# Designing a minibinder for beta-crystallin B2

Target, beta-crystallin B2: MASEHQMPASKQQPASPNIAIFEQENFQGRCHELSGACPNLKDAGVDKVGSILVHSGPWVGYEQASCKGEQFVFEKGEYPRWDSWTNSRRSDSITSLRPIKVVRAPRQPLPTRQTKDSQEHKIVLYENPSFTGKKIEIIDDDVPSFHAHGYQEKVSSVRVQSGTWVGYQYPGYRGYQYLFEKGDYKDSSEFGAQHPQIQSVRRIRDMQWHQRGAYHPSN

Starting binder, 91 residues: GIDLEEINLEMDVEEMEELFREEFGDRHSEEEKQLFVSVLNIILYEIEYLSERKFERLLRNYPELAEDVRRFLRRLYYEVRRQYRERRRRQ

The site on this eye lens protein consists mostly of loops. Target Pro144, Tyr170 and Pro171 offer rings to pack against, while target Ser145, His147, Arg174, Gln197 and Gln199 can form hydrogen bonds. Binding has not been measured; all structures and outcomes here are computed predictions.

Every mutation is in the binder. Each mutant is built from and compared with the reference, the best design so far. The first reference is the starting binder, which cannot be placed reliably on the target.

## Along binder helix 2

Does Asn41Phe make this a weaker binder?

Result: Yes, it is predicted to be weaker. Neither design has a dependable pose, so contacts cannot explain the cost of replacing a small amide with an aromatic ring.

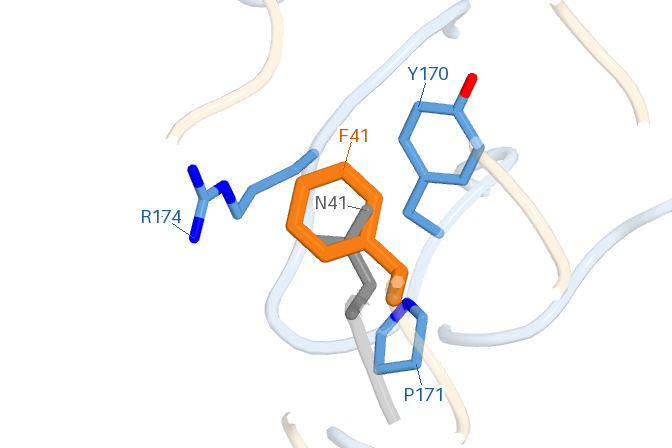
Asn41Phe, with the old side chain in gray, the new one in orange, and target Tyr170, Pro171 and Arg174 in blue. Dashes in these pictures mark polar contacts in a single prediction; the text goes by what most predictions agree on, which may be fewer bonds.

Would a mutant with both Asn41Phe and Tyr45Val bind better or worse than the reference?

Result: Worse; predicted binding drops. One position gains a ring and the other loses one, but the binder's placement stays uncertain.

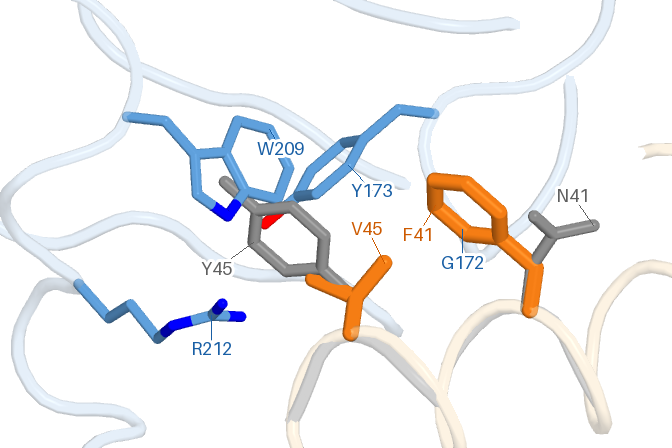
Asn41Phe and Tyr45Val, with the old binder laid onto the new pose, and target Gly172, Tyr173, Trp209 and Arg212.

Weaker or stronger: the binder with Gln34Phe?

Result: Neither; the prediction is about the same. Trading this polar side chain for a hydrophobic one does not settle the pose, and the reference stays.

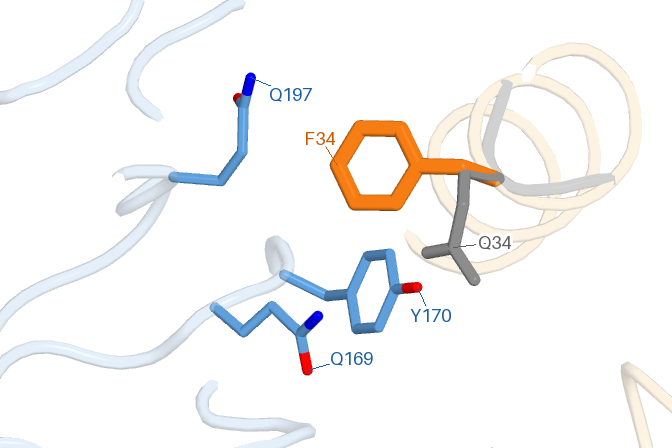
Gln34Phe, with the old binder laid onto the new pose, and target Gln169, Tyr170 and Gln197.

Does Tyr45Gln weaken binding?

Result: Yes, modelled binding is weaker. A flexible amide replaces the aromatic ring, with no trustworthy contacts to interpret.

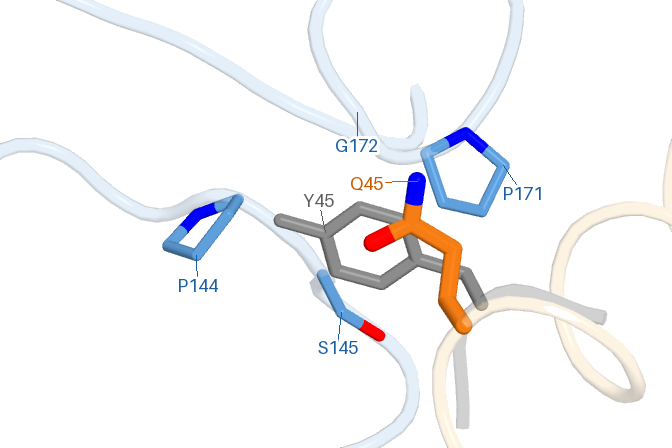
Tyr45Gln with target Pro144, Ser145, Pro171 and Gly172.

Would Asn41Tyr bind better or worse than the reference?

Result: Worse; computed binding falls. The pose remains unresolved, but tyrosine and phenylalanine both lose here, suggesting that large rings suit position 41 poorly.

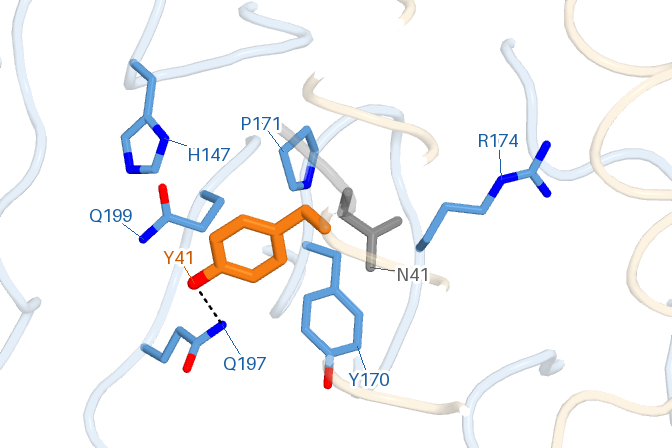
Asn41Tyr with target His147, Tyr170, Pro171, Arg174, Gln197 and Gln199.

Weaker or stronger: the binder with Ile42His and Glu46Asp?

Result: Weaker, by prediction. Position 42 becomes more polar and the acid at 46 shortens. There is no reliable pose, and the two effects cannot be separated.

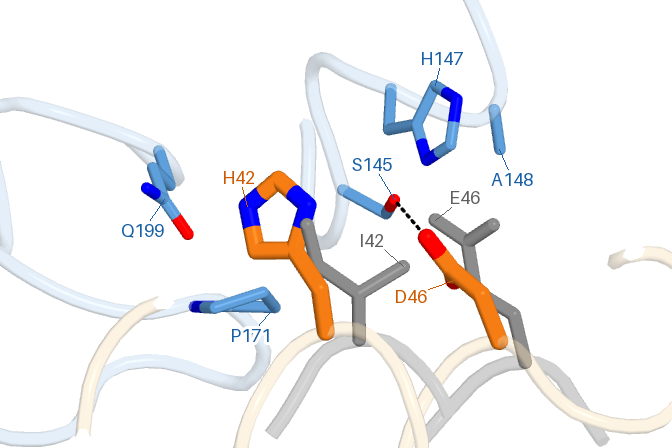
Ile42His and Glu46Asp with target Ser145, His147, Ala148, Pro171 and Gln199.

Does Tyr45Val alone make a weaker binder?

Result: No, it is predicted to be far stronger, and it becomes the reference. The binder now has a credible pose, with Val45 against target Pro144 and Pro171. A compact hydrophobic group plausibly fits these rings better than bulky tyrosine or polar glutamine. In the earlier double mutant, Asn41Phe evidently masks this benefit.

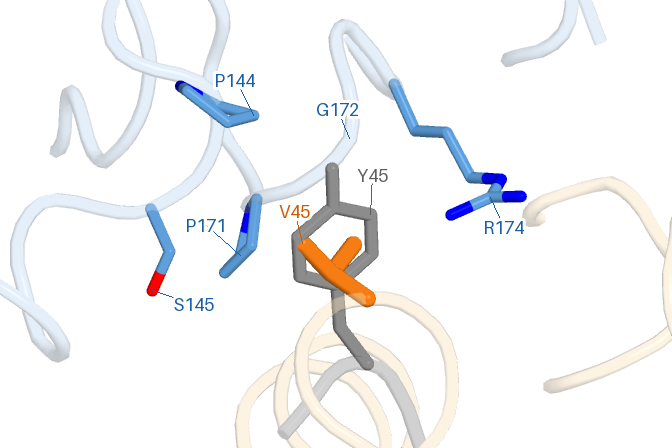
Tyr45Val with target Pro144, Ser145, Pro171, Gly172 and Arg174.

## The surface around target His147 and Tyr170

Would a mutant that adds Asn41Phe and Ile42Tyr bind better or worse than the reference?

Result: Far worse, in the prediction. In the reference, Asn41 lies against target Tyr170 and Pro171 and hydrogen-bonds to target Arg174, while Ile42 touches target His147. The mutant has no reliable pose. Crowding is plausible, though neither mutation can be singled out.

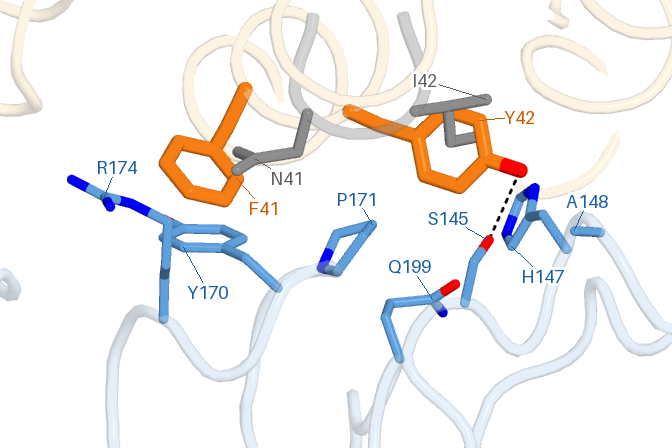
Asn41Phe and Ile42Tyr with target Ser145, His147, Ala148, Tyr170, Pro171, Arg174 and Gln199.

Weaker or stronger: the binder with Val13Trp and Val45Trp?

Result: Much weaker, as modelled. Val13, in helix 1, rests on target Tyr170 and Arg174, and Val45 on the two target prolines. With tryptophans the placement becomes uncertain, perhaps because one or both are too large.

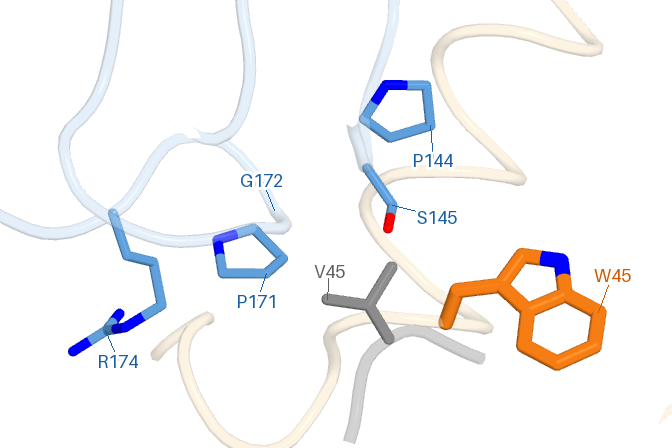
Val45Trp with target Pro144, Ser145, Pro171, Gly172 and Arg174.

Is the binder weaker with Ser38Gln?

Result: Yes, it is expected to be weaker. Ser38, in helix 2, touches target Tyr170 and hydrogen-bonds to target Gln197 and Gln199. Glutamine keeps all but the bond to Gln199. Its longer side chain may fit this space less comfortably.

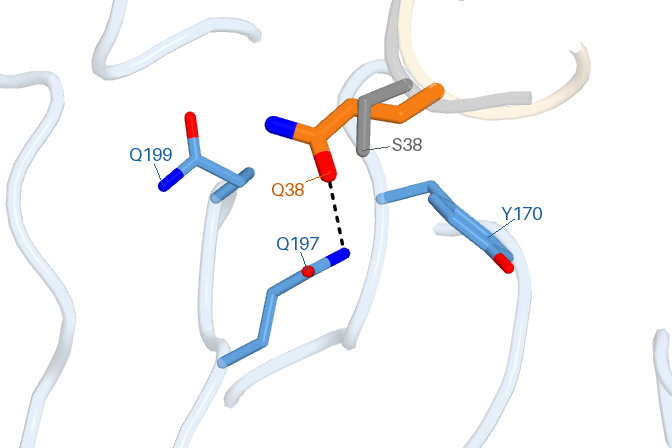
Ser38Gln with target Tyr170, Gln197 and Gln199.

Would Met11Gln with Val13Asp bind better or worse than the reference?

Result: Far worse; predicted binding drops sharply. In the reference, loop residue Met11 only grazes target Arg174, whereas Val13 sits against it and target Tyr170. The mutant cannot be placed reliably. Burying a charge at 13 may be costly even beside an arginine, but Met11Gln could also contribute.

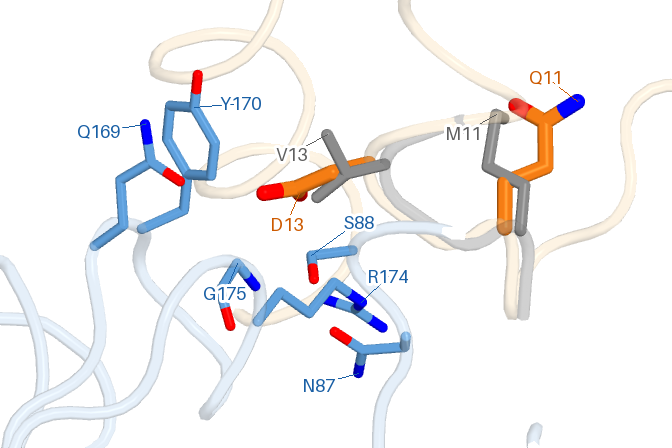
Met11Gln and Val13Asp, laid onto the earlier design's pose, with target Asn87, Ser88, Gln169, Tyr170, Arg174 and Gly175.

Weaker or stronger: the binder with Ser38Phe and Asn41Gln?

Result: Far weaker, by prediction. Both original residues touch target Tyr170 and make hydrogen bonds across the interface. Enlarging them together leaves no dependable pose, possibly because this face of helix 2 has little room.

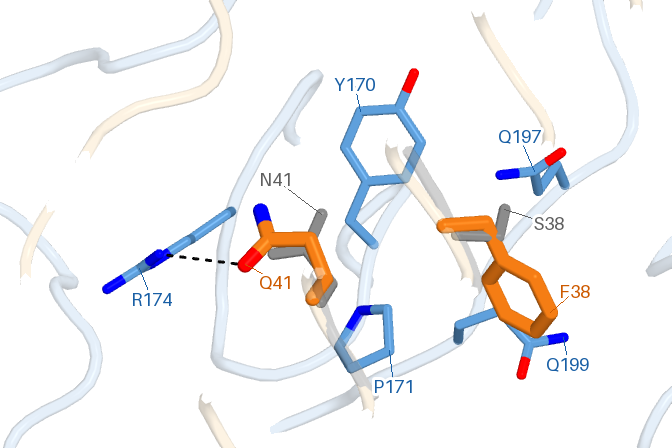
Ser38Phe and Asn41Gln with target Tyr170, Pro171, Arg174, Gln197 and Gln199.

Do Asp12Asn and Glu46Thr together weaken binding?

Result: Yes, computed binding is much weaker. Loop residue Asp12 has no consistent target contact. Glu46, however, hydrogen-bonds to target Ser145, His147 and the backbone of Ala148. The mutant's pose is uncertain. Threonine may be too short for that network, although this pair does not isolate its effect.

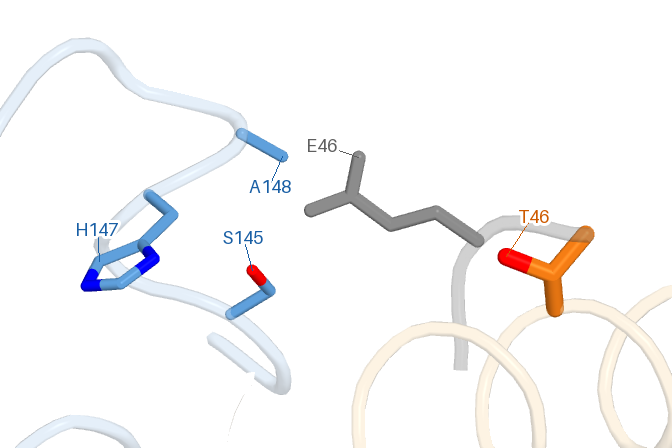
Glu46Thr with target Ser145, His147 and Ala148.

## The middle of helix 2 and the binder's loops

Would Ser38Asn bind better or worse than the reference?

Result: Better; predicted binding improves, and Asn38 joins Val45 in the reference. Asparagine still touches target Tyr170 but lacks serine's hydrogen bonds to target Gln197 and Gln199. The contacts do not explain the gain, and they caution against blaming glutamine's result on a lost bond alone.

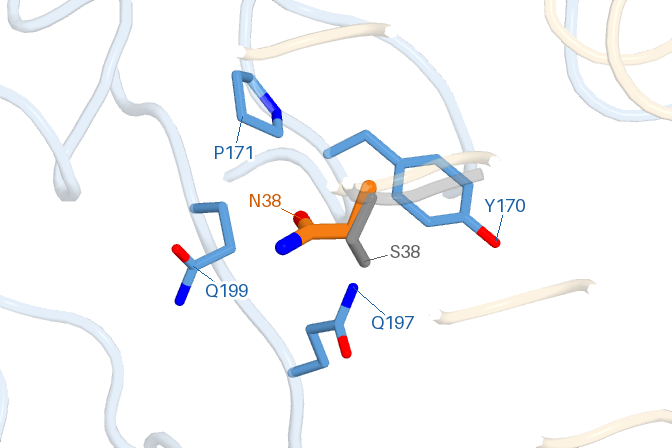
Ser38Asn with target Tyr170, Pro171, Gln197 and Gln199.

Weaker or stronger: the binder with Glu10Asp and Ile42Lys?

Result: Much weaker, as modelled. Glu10, in a loop, makes no lasting target contact, while Ile42 leans on target His147. The mutant has no reliable pose. A charge replacing that hydrophobic contact is a plausible cause, but Ile42Lys is not tested alone.

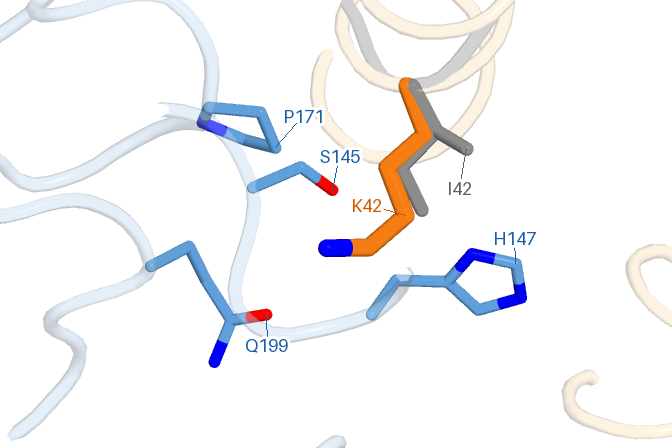
Ile42Lys, laid onto the earlier design's pose, with target Ser145, His147, Pro171 and Gln199.

Does Asn41His make a weaker binder?

Result: Yes, it is predicted to be far weaker. Histidine still meets target Tyr170 and Pro171, and touches target Arg174 without asparagine's hydrogen bond. Binder Val13 and Met16 also lose contact with that arginine, suggesting that the ring disturbs the packing of helix 1.

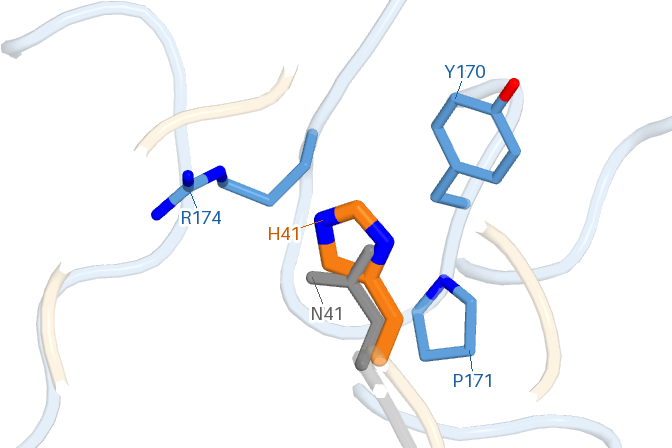
Asn41His with target Tyr170, Pro171 and Arg174.

Would Asn41Ser with Tyr49His bind better or worse than the reference?

Result: Better; computed binding improves, and both mutations are kept. Ser41 touches target Pro171 but gives up the contact with target Tyr170 and the bond to target Arg174. That arginine now bonds to the backbone of binder Met11, and binder Ile42 reaches target Pro171. Loop position 49 makes no steady contact before or after. The smaller serine may let its neighbors settle closer, but Tyr49His could share the credit.

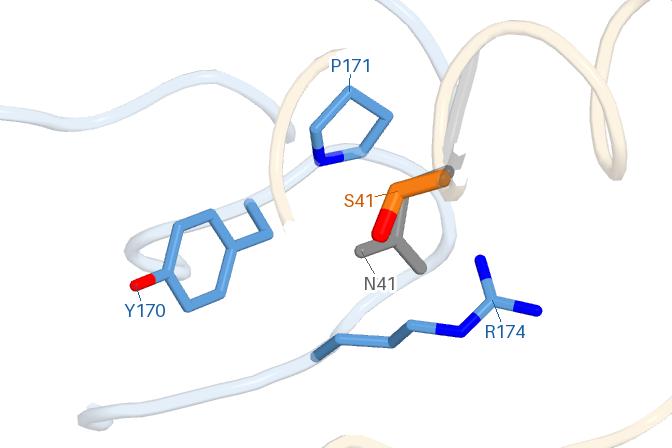
Asn41Ser with target Tyr170, Pro171 and Arg174.

## The whole interface

The best design carries Ser38Asn, Asn41Ser, Tyr45Val and Tyr49His. It has a confidently modelled interface and is predicted to bind far better than the start.

Final binder: GIDLEEINLEMDVEEMEELFREEFGDRHSEEEKQLFVNVLSIILVEIEHLSERKFERLLRNYPELAEDVRRFLRRLYYEVRRQYRERRRRQ

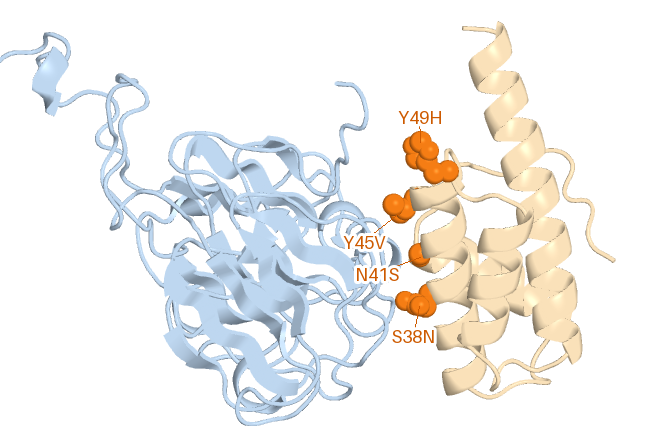
The final complex, with the target in pale blue, the binder in pale orange, and side chains that differ from the start as orange spheres.

The predictions favor compact side chains where binder helix 2 meets the target. The clearest preference is for valine at 45, against target Pro144 and Pro171. Position 41 suits a small polar residue. At 38, asparagine does best of those tried, touching target Tyr170 and, in the final design, hydrogen-bonding to target Gln197.

Paired mutations give less direct support for keeping hydrophobic Ile42 against target His147 and Pro171, Val13 against target Tyr170 and Arg174, and the long acid Glu46 bonded to target Ser145, His147 and Ala148. Untested contacts include a salt bridge from binder Glu14 to target Arg89, binder Leu58 against target His147, and hydrogen bonds from binder Asn61 and Tyr62 to target Gln152.

The predictions disfavor rings at 41, tyrosine or glutamine at 45, and glutamine at 38. More tentatively, they argue against added bulk or charge at 13 and 42, and against a shorter side chain at 46.